# A nanobody against a biotin attachment protein

The site on this biotin attachment protein from Thermoprotei posed a problem of mixed chemistry. Its strands and loops offered isoleucine, leucine and proline for nonpolar packing, but set them among acids, lysines and exposed backbone. A binder had to cover the greasy surface while accommodating polar neighbours that are costly to strip of water.

Target sequence, possibly one domain of the protein: MIREIVVPKDLWPRRGDWRGKIINIYVSEGDKVSSGDQLFEIEIEKAVLVIESEHNGVIKKILVKPGDDVRPGDPVMIIETSDD

Starting nanobody: QVQLAETGGGLVQPGGARTLSCAASESIFRFFSLGWYRQAPGKPRELVAEISTDGSTKYGDSLKGRFTISRDNAANTVNLQMNNLAPEDTALYYCNARFVLDDDEFNYWGQGTQVTVSS

A model of the two together, with the target as the first chain:
């Protein structure tokens, strides 16, 4: 199943236009990942969060680069999942 | 939180001009074709304009050449310049982002901004 991996919406307690920054990307296009594997790292209001995969699958496309500004729900990656 | 934010709607006099703006995230702006659609009451939604990542543009037939779409890469915005507005242009205007990867299509839609041309 093809899915978007997005900047988490549920880590933002406030509504609106808060922005994070992509700090690191731990995977490459074509990589196989398992649930719990680290995918990317974002900085939000001086906090640093590591985002993990929720699925087993293959990374098909990476839509961001380190330094990019991001908001909740922005697409970061496309994954083809194998555990649904 | 929406990935696309429209601004610039409102009430305008016939013959007037207006610019709509749509702000997008870096990832959307980098890989997605961006565009504008509109929907008047009781009518289907129709293409107004679309601009691809390479700068190619496409316009809906109903525009009569009055509308211009452009990208502002520094601001991550897509702008729609509307000139010589008429009551028939009254509609809810939606920003759209579209990306195709292999056989899969990904779309984002803004909440819409109302443009009303007084009669």
């Amino acid at each position: 199943m093809i899915r978007e991996i997005v900047v988490p919406k549920d880590l933002w307690p406030r509504r609106g236009d808060w922005r994070g920054k992509i700090i690191n990307i731990y995977v490459s296009e074509g990589d196989k990942v398992s649930s719990g594997d680290q995918l990317f790292e974002i900085e939000i209001e001086k906090a640093v969060l590591v985002i993990e995969s929720e699925h087993n699958g293959v990374i098909k496309k990476i839509l961001v680069k380190p330094g990019d500004d991001v908001r909740p729900g922005d697409p970061v990656m496309i994954i083809e999942t194998s555990d649904d | 939180q929406v990935q696309l934010a429209e601004t610039g709607g409102g009430l305008v006099q016939p013959g007037g001009a207006r610019t709509l703006s749509c702000a997008a995230s870096e990832s959307i702006f980098r890989f997605f074709s961006l565009g504008w659609y509109r929907q008047a009451p009781g009518k289907p939604r129709e293409l107004v304009a679309e601009i691809s990542t390479d700068g190619s543009t496409k316009y809906g037939d109903s525009l009569k050449g009055r509308f211009t779409i452009s990208r502002d890469n520094a601001a991550n915005t897509v702008n729609l310049q509307m000139n010589n507005l008429a009551p028939e242009d009254t509609a809810l205007y939606y920003c759209n982002a579209r990306f195709v990867l292999d056989d899969d299509e990904f779309n984002y839609w803004g909440q819409g901004t109302q443009v009303t041309v007084s009669s």

Residues are numbered sequentially along each chain, without an antibody scheme. The nanobody met the site through its CDR1 and CDR3 loops and a few framework residues. All structures were models, and effects on binding were computed from them rather than measured. Each round altered the parent sequence, the best design up to that point, and changes were discarded unless noted.

## Round 1: Y108N

Tyr108 in CDR3 hydrogen-bonded to target Glu4 and lay against both that residue and Pro75. Replacing it with asparagine was predicted to impair binding. Asn108 only grazed Glu4, probably because its short side chain could not span the distance the ring had covered.

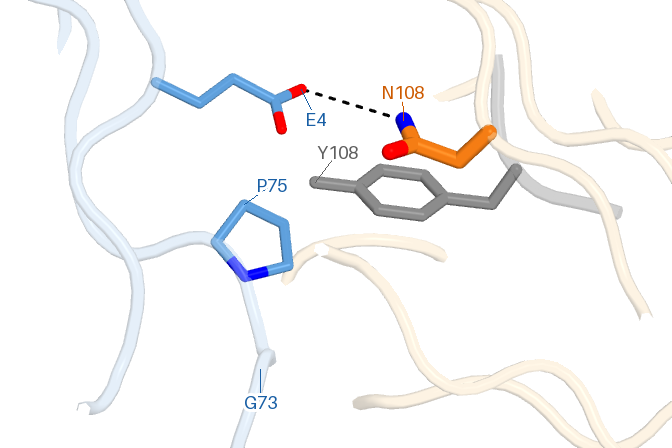
Y108N, with the old side chain in gray, the new one in orange and target Glu4, Gly73 and Pro75 in blue. Dashes in these pictures mark polar contacts in a single prediction; a bond that most other predictions lack is treated as absent in the text.

## Round 2: S27L

Ser27 in CDR1 sat against target Leu63 and Pro75, hydrogen-bonding to the proline's backbone. Leucine here was predicted to be very harmful, and the variant could not be placed reliably. A branched hydrocarbon offers no hydrogen bond and may have fitted the space poorly.

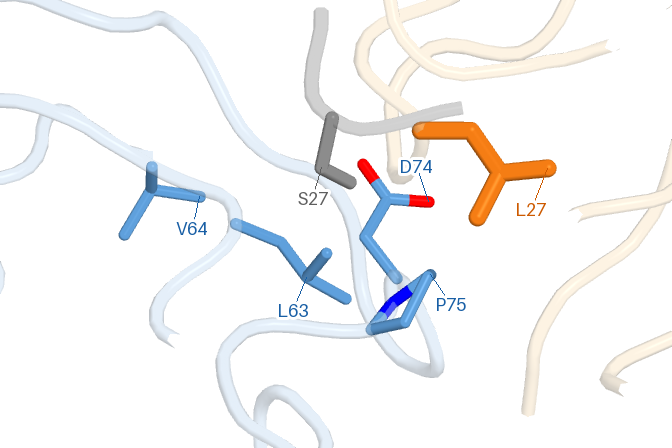
S27L, overlaid on the parent's pose, with target Leu63, Val64, Asp74 and Pro75.

## Round 3: S27F + I28Y

Aromatic rings replaced CDR1's Ser27 and Ile28, both of which touched target Pro75. The variant was far less likely to bind, by the model. No dependable arrangement emerged. Loss of the serine hydroxyl was again a plausible cause, although either ring could have interfered.

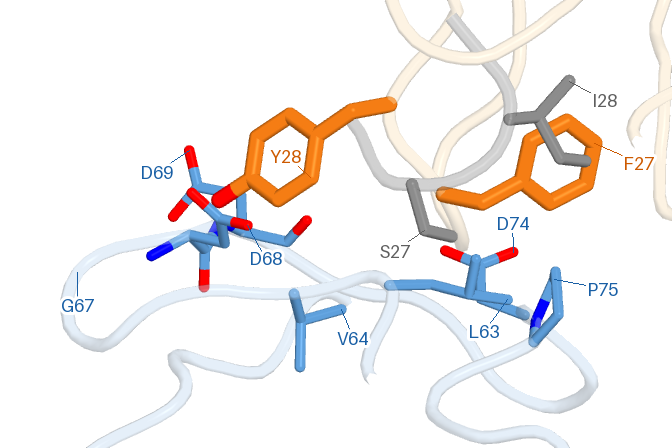
S27F + I28Y, overlaid on the parent's pose, near target Leu63, Asp68, Asp74 and Pro75.

## Round 4: L101I + D104H

In CDR3, Leu101 rested on target Ile78 and Asp104 on target Ile2. Changing them to isoleucine and histidine was predicted to improve binding, and both changes entered the parent sequence.

Ile101 lightly brushed target Ile2, Lys60, Lys61 and Ile78, while His104 kept the Ile2 contact and binder Phe106 gained one with target Arg3. A mostly neutral ring may suit a hydrocarbon neighbour better than a carboxylate does, but neither change was tested alone.

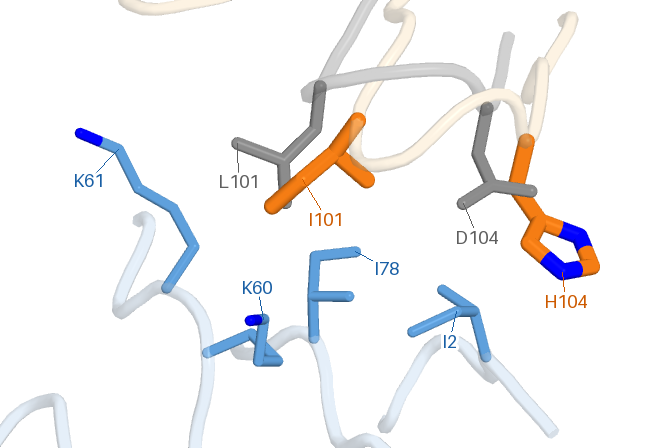
L101I + D104H with target Ile2, Lys60, Lys61 and Ile78.

## Round 5: F31W

Phe31 in CDR1 lay across target Lys61 and Leu63. Tryptophan in its place was predicted to boost binding and was carried forward. Trp31 preserved both contacts and added a hydrogen bond to the Leu63 backbone. The likely advantage was that indole combines a broad packing face with an NH donor, which phenylalanine's ring lacks.

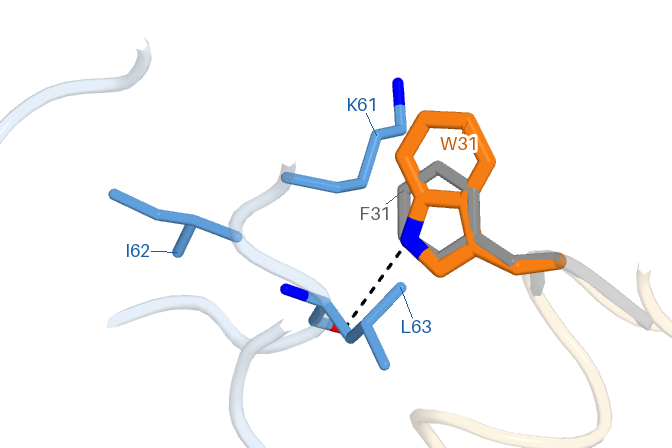
F31W beside target Lys61, Ile62 and Leu63.

## Round 6: W31D + H104I

Aspartate replaced binder Trp31, the partner of target Lys61 and Leu63, and isoleucine replaced binder His104 beside target Ile2. The result was expected to be a much weaker binder.

The nanobody adopted a different pose. Asp31 formed a salt bridge with Lys61 but lost Leu63 and approached the like charge of target Glu29, while Ile104 still touched Ile2. An ion pair apparently could not make up for what the two changes cost.

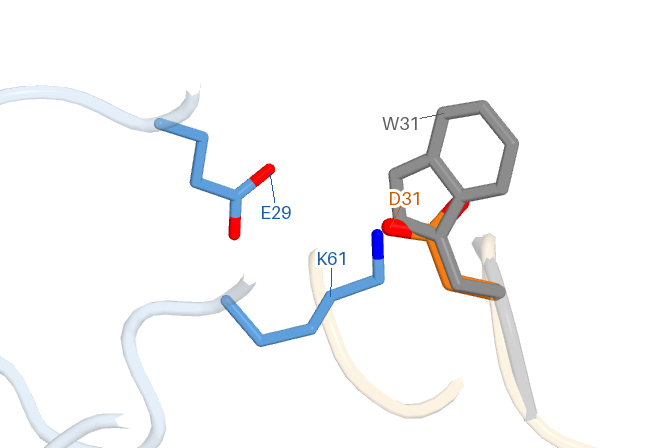
W31D with target Glu29 and Lys61, the parent binder overlaid on the new pose.

## Round 7: F106W + Y108E

CDR3's Phe106, which covered target Ile2, Arg3, Glu4 and Ile78, became tryptophan, and its neighbour Tyr108, bonded to Glu4, became glutamate. This was predicted to diminish binding sharply. The model gave no trustworthy complex, so crowding by the larger ring and repulsion between the glutamates remained conjectures.

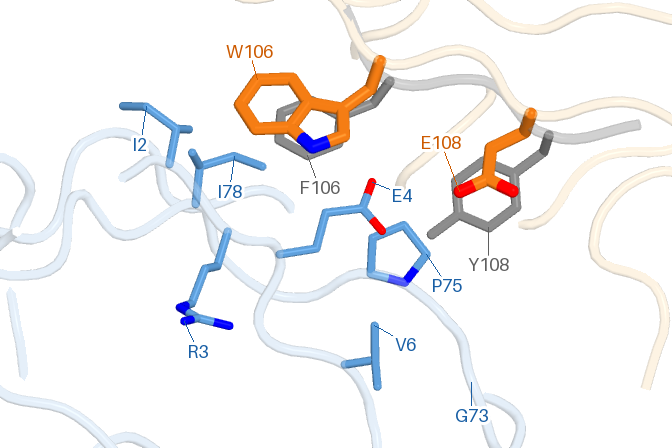
F106W + Y108E with target Ile2, Arg3, Glu4, Pro75 and Ile78.

## Round 8: F99P + F106W

Proline replaced CDR3's Phe99, which only skimmed target Ile78, and tryptophan replaced Phe106 on the patch around target Ile2. The pair was predicted to be very harmful and left the binding geometry unresolved. Proline restricts the backbone and may have reshaped the loop, though the tryptophan shared with the previous round was equally suspect.

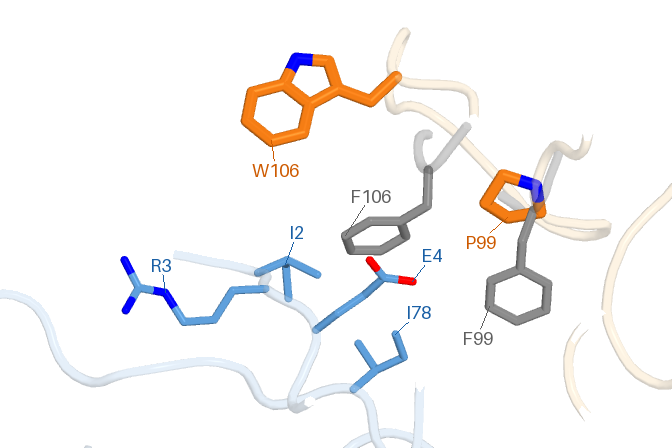
F99P + F106W, overlaid on the parent's pose, with target Ile2, Arg3, Glu4 and Ile78.

## Round 9: F106M + Y108D

Binder Phe106 and Tyr108, the two rings against target Glu4, became methionine and aspartate. By the model, this variant was much less likely to bind.

Met106 kept the phenylalanine's partners, whereas Asp108 lost the tyrosine's hydrogen bond and packing and put a negative charge near Glu4. Repulsion was a reasonable explanation, but it was not isolated, and contacts also shifted elsewhere, including the hydrogen bonds of framework Gln3.

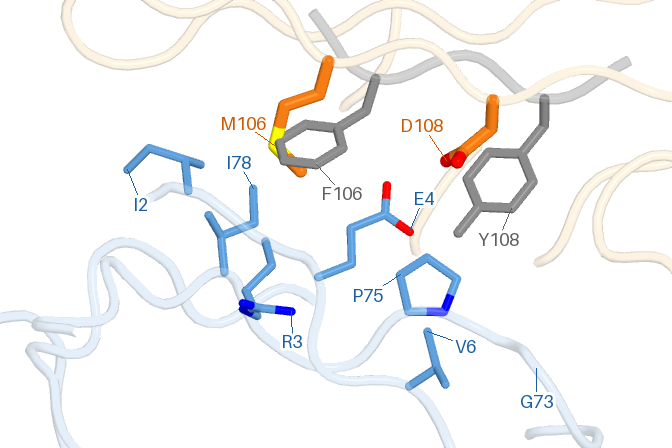
F106M + Y108D among target Ile2, Arg3, Glu4, Pro75 and Ile78.

## Round 10: W31F + I101L

Two binder positions reverted to their starting residues: Trp31, bonded to the target's Leu63 backbone, and Ile101, loosely touching the area around target Ile78. The reversal was predicted to impair binding. Leu101 regained packing on Ile78, while Phe31 kept its packing but lost the hydrogen bond, consistent with the proposed role of the indole NH.

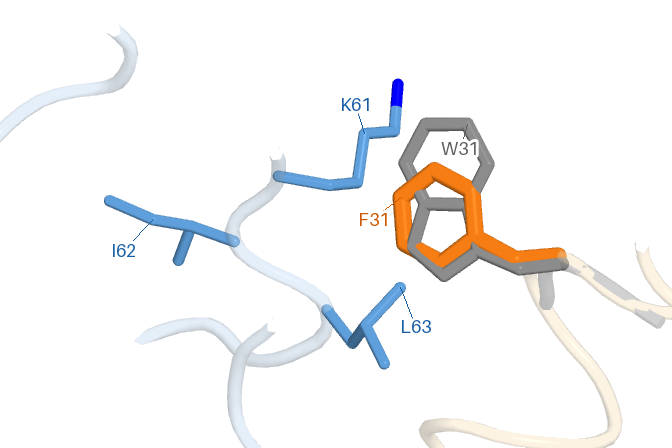
W31F next to target Lys61, Ile62 and Leu63.

## Round 11: R30D + H104V

Arg30 in CDR1 formed a salt bridge with target Asp68, bonded to the Leu63 backbone and lay against Lys65 despite their like charges. Changing it to aspartate, with valine replacing binder His104 beside target Ile2, was predicted to diminish binding greatly.

Asp30 paired with Lys65 but gave up the arginine's other interactions, and framework Gln3 lost its hold on the target. Val104 retained Ile2. Relieving one repulsion was probably worth less than the arginine's network, although the valine may have contributed.

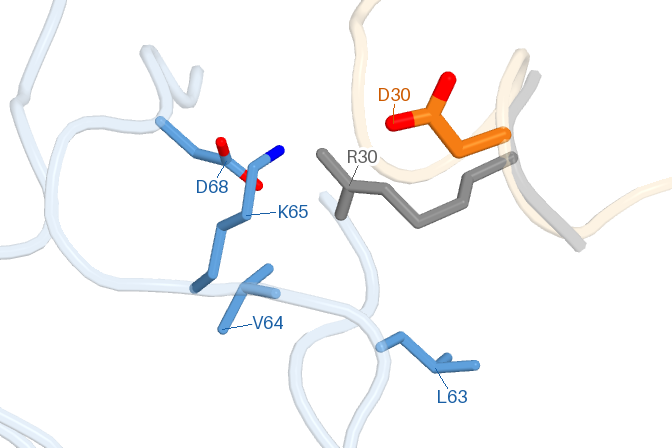
R30D with target Leu63, Val64, Lys65 and Asp68.

## Round 12: E26Y + S27G

CDR1's Glu26 lay near the like charges of target Asp68 and Asp69 and bonded to the latter's backbone. It became tyrosine, while binder Ser27, bonded to target Pro75, became glycine. A far weaker binder was expected.

Tyr26 contacted target Val64, Asp68 and Asp74 and took over the bond to the Pro75 backbone. Gly27 made only glancing contact, however, and framework Gln3 lost its interactions. Glycine's flexibility or tyrosine's bulk may have unsettled this edge of the interface.

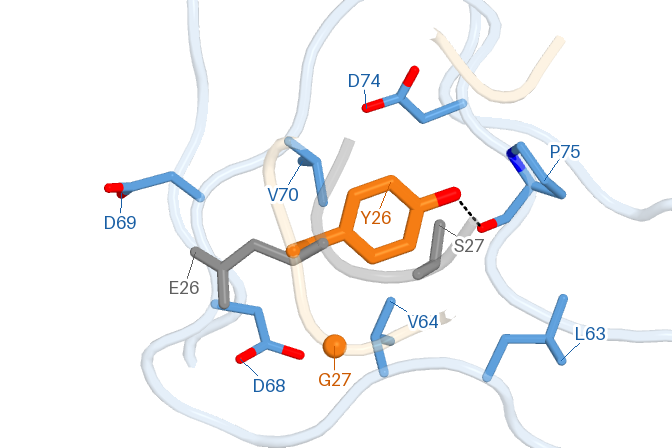
E26Y + S27G near target Leu63, Val64, Asp68, Asp69, Asp74 and Pro75.

## Round 13: F106L

Binder Phe106, spanning target Ile2, Arg3, Glu4 and Ile78, was changed to leucine. The substitution was predicted to be harmful. Leu106 held Glu4 and Ile78 but no longer reached Ile2 or Arg3, suggesting that the position needed the ring's reach as well as its hydrophobicity.

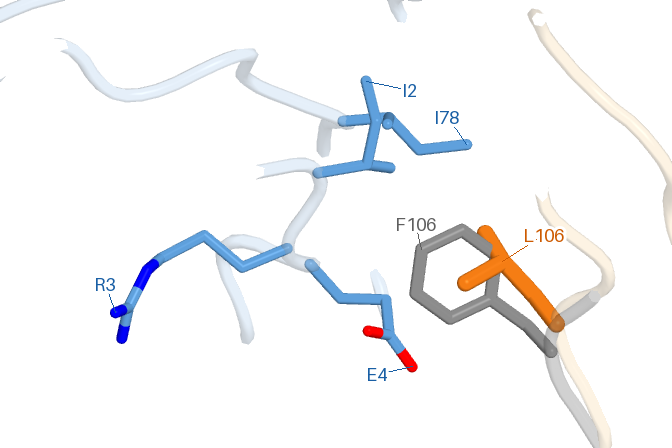
F106L against target Ile2, Arg3, Glu4 and Ile78.

## Round 14: S27Q + F32Y

In CDR1, glutamine replaced Ser27 beside target Leu63 and Pro75, and tyrosine replaced Phe32, which scarcely reached target Glu4. Together they were predicted to impair binding.

Gln27 kept the bond to the Pro75 backbone and added target Val64, so a longer polar residue could be accommodated. Tyr32 bonded to Glu4 and touched Pro75. These gains did not explain the outcome, though binder Glu26's loss of packing on target Asp68 and bonding to Asp69 may have offset them.

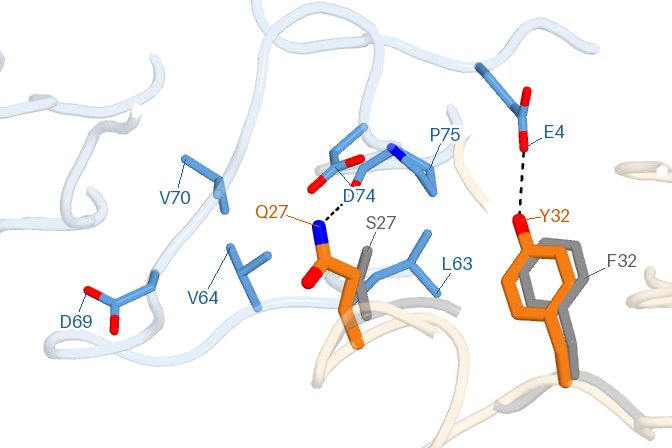
S27Q + F32Y with target Glu4, Leu63, Val64 and Pro75.

## Round 15: F106Y

Tyrosine added a hydroxyl to binder Phe106, the ring over target Ile2, Arg3, Glu4 and Ile78. This was predicted to impair binding severely. Tyr106 hydrogen-bonded to the Ile2 backbone but lost packing against Ile2 and Arg3. The new bond probably did not repay both the lost packing and the cost of taking a hydroxyl out of water.

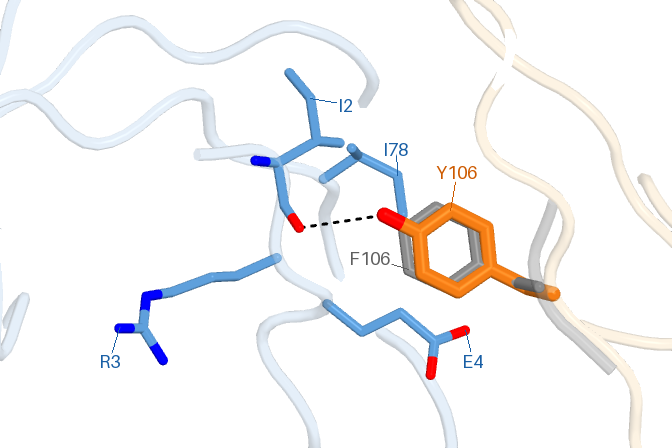
F106Y beside target Ile2, Arg3, Glu4 and Ile78.

## Round 16: W31F + F99R

Binder Trp31, on target Lys61 and Leu63, became phenylalanine, and binder Phe99, at the fringe of target Ile78, became arginine. The model made this variant far less likely to bind and found no convincing placement. Besides the missing indole donor, a new positive charge near the target's lysines may have played a part.

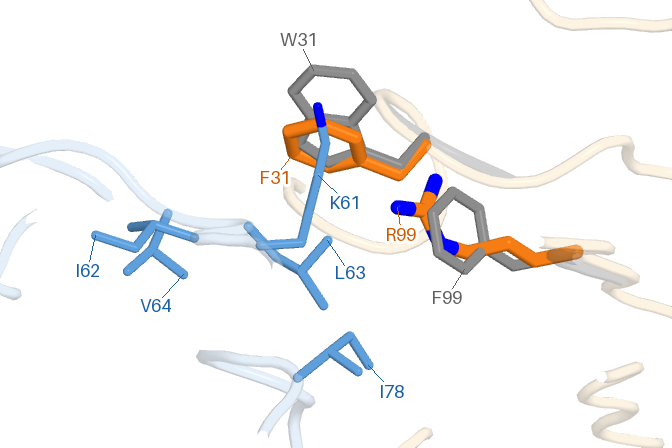
W31F + F99R, overlaid on the parent's pose, with target Lys61, Leu63 and Ile78.

## Round 17: Y108F

Phenylalanine removed the hydroxyl through which binder Tyr108 bonded to target Glu4. The change was predicted to diminish binding. Phe108 still lay against target Glu4 and Pro75, which pointed to the hydrogen bond itself as a useful part of the tyrosine's contribution.

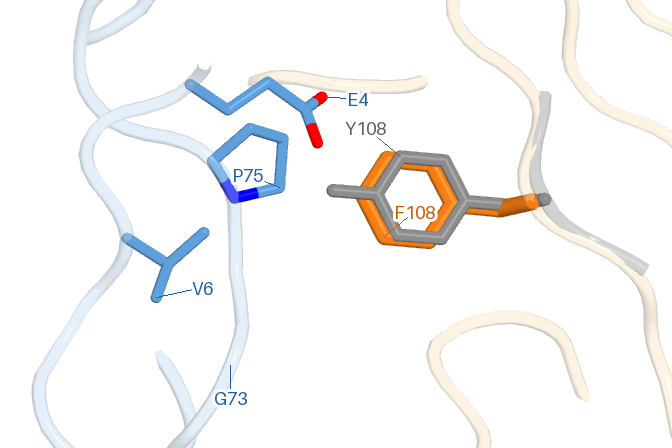
Y108F with target Glu4, Val6, Gly73 and Pro75.

## Round 18: I101T + F106Y

In CDR3, threonine replaced the lightly engaged Ile101 and tyrosine replaced Phe106, both neighbours of target Ile2 and Ile78. The combination was predicted to be very harmful, and its position on the target remained uncertain. The tyrosine had been costly alone, and a second hydroxyl near the same nonpolar patch evidently offered no rescue.

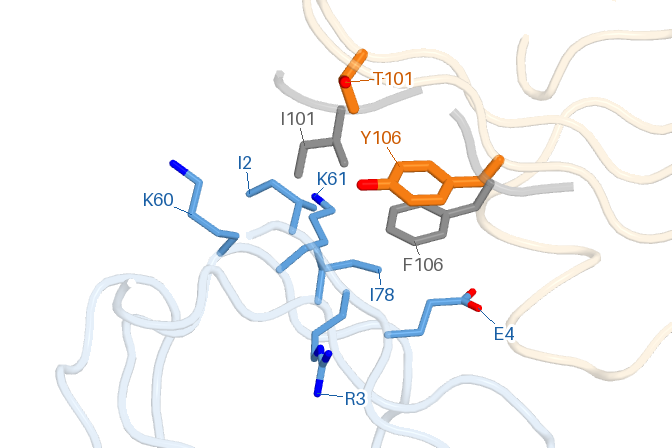
I101T + F106Y, overlaid on the parent's pose, with target Ile2, Glu4, Lys60, Lys61 and Ile78.

## The resulting design: F31W + L101I + D104H

The best design was the parent sequence established in round 5, which was expected to be a much stronger binder than the starting nanobody.

Final sequence: QVQLAETGGGLVQPGGARTLSCAASESIFRWFSLGWYRQAPGKPRELVAEISTDGSTKYGDSLKGRFTISRDNAANTVNLQMNNLAPEDTALYYCNARFVIDDHEFNYWGQGTQVTVSS

Its interface was modelled with confidence. It included a salt bridge from binder Asp102 to target Lys60, and hydrogen bonds from framework Gln3 to target Asp74 and the backbone of target Pro72.

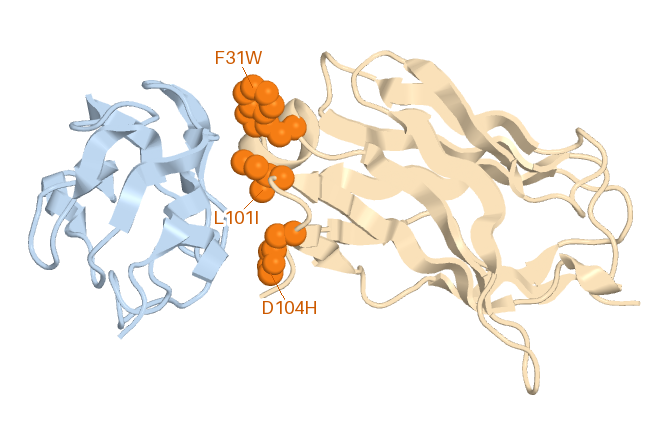
The whole final complex, with the target in pale blue, the binder in pale orange and the side chains of F31W + L101I + D104H as orange spheres.

## What this target wanted from a binder

In CDR1, the predictions favored side chains that packed while also bonding to target backbone: serine at 27 against target Pro75, and arginine at 30 and tryptophan at 31 by target Leu63, with the arginine also pairing with target Asp68.

In CDR3, they favored two different rings. Position 106 was best served by phenylalanine over target Ile2 and Ile78, and position 108 by tyrosine, whose hydroxyl reached target Glu4. Isoleucine at 101 and histidine at 104 were favored as a pair.

The predictions argued against large hydrophobic residues at binder position 27 and against every replacement tried at 106. Acids at 30, 31 and 108 were also disfavored, although each was tested only alongside another change. A new hydrogen bond or salt bridge was not enough by itself, and the clearest predicted gain came where a bond was added with the existing contacts intact.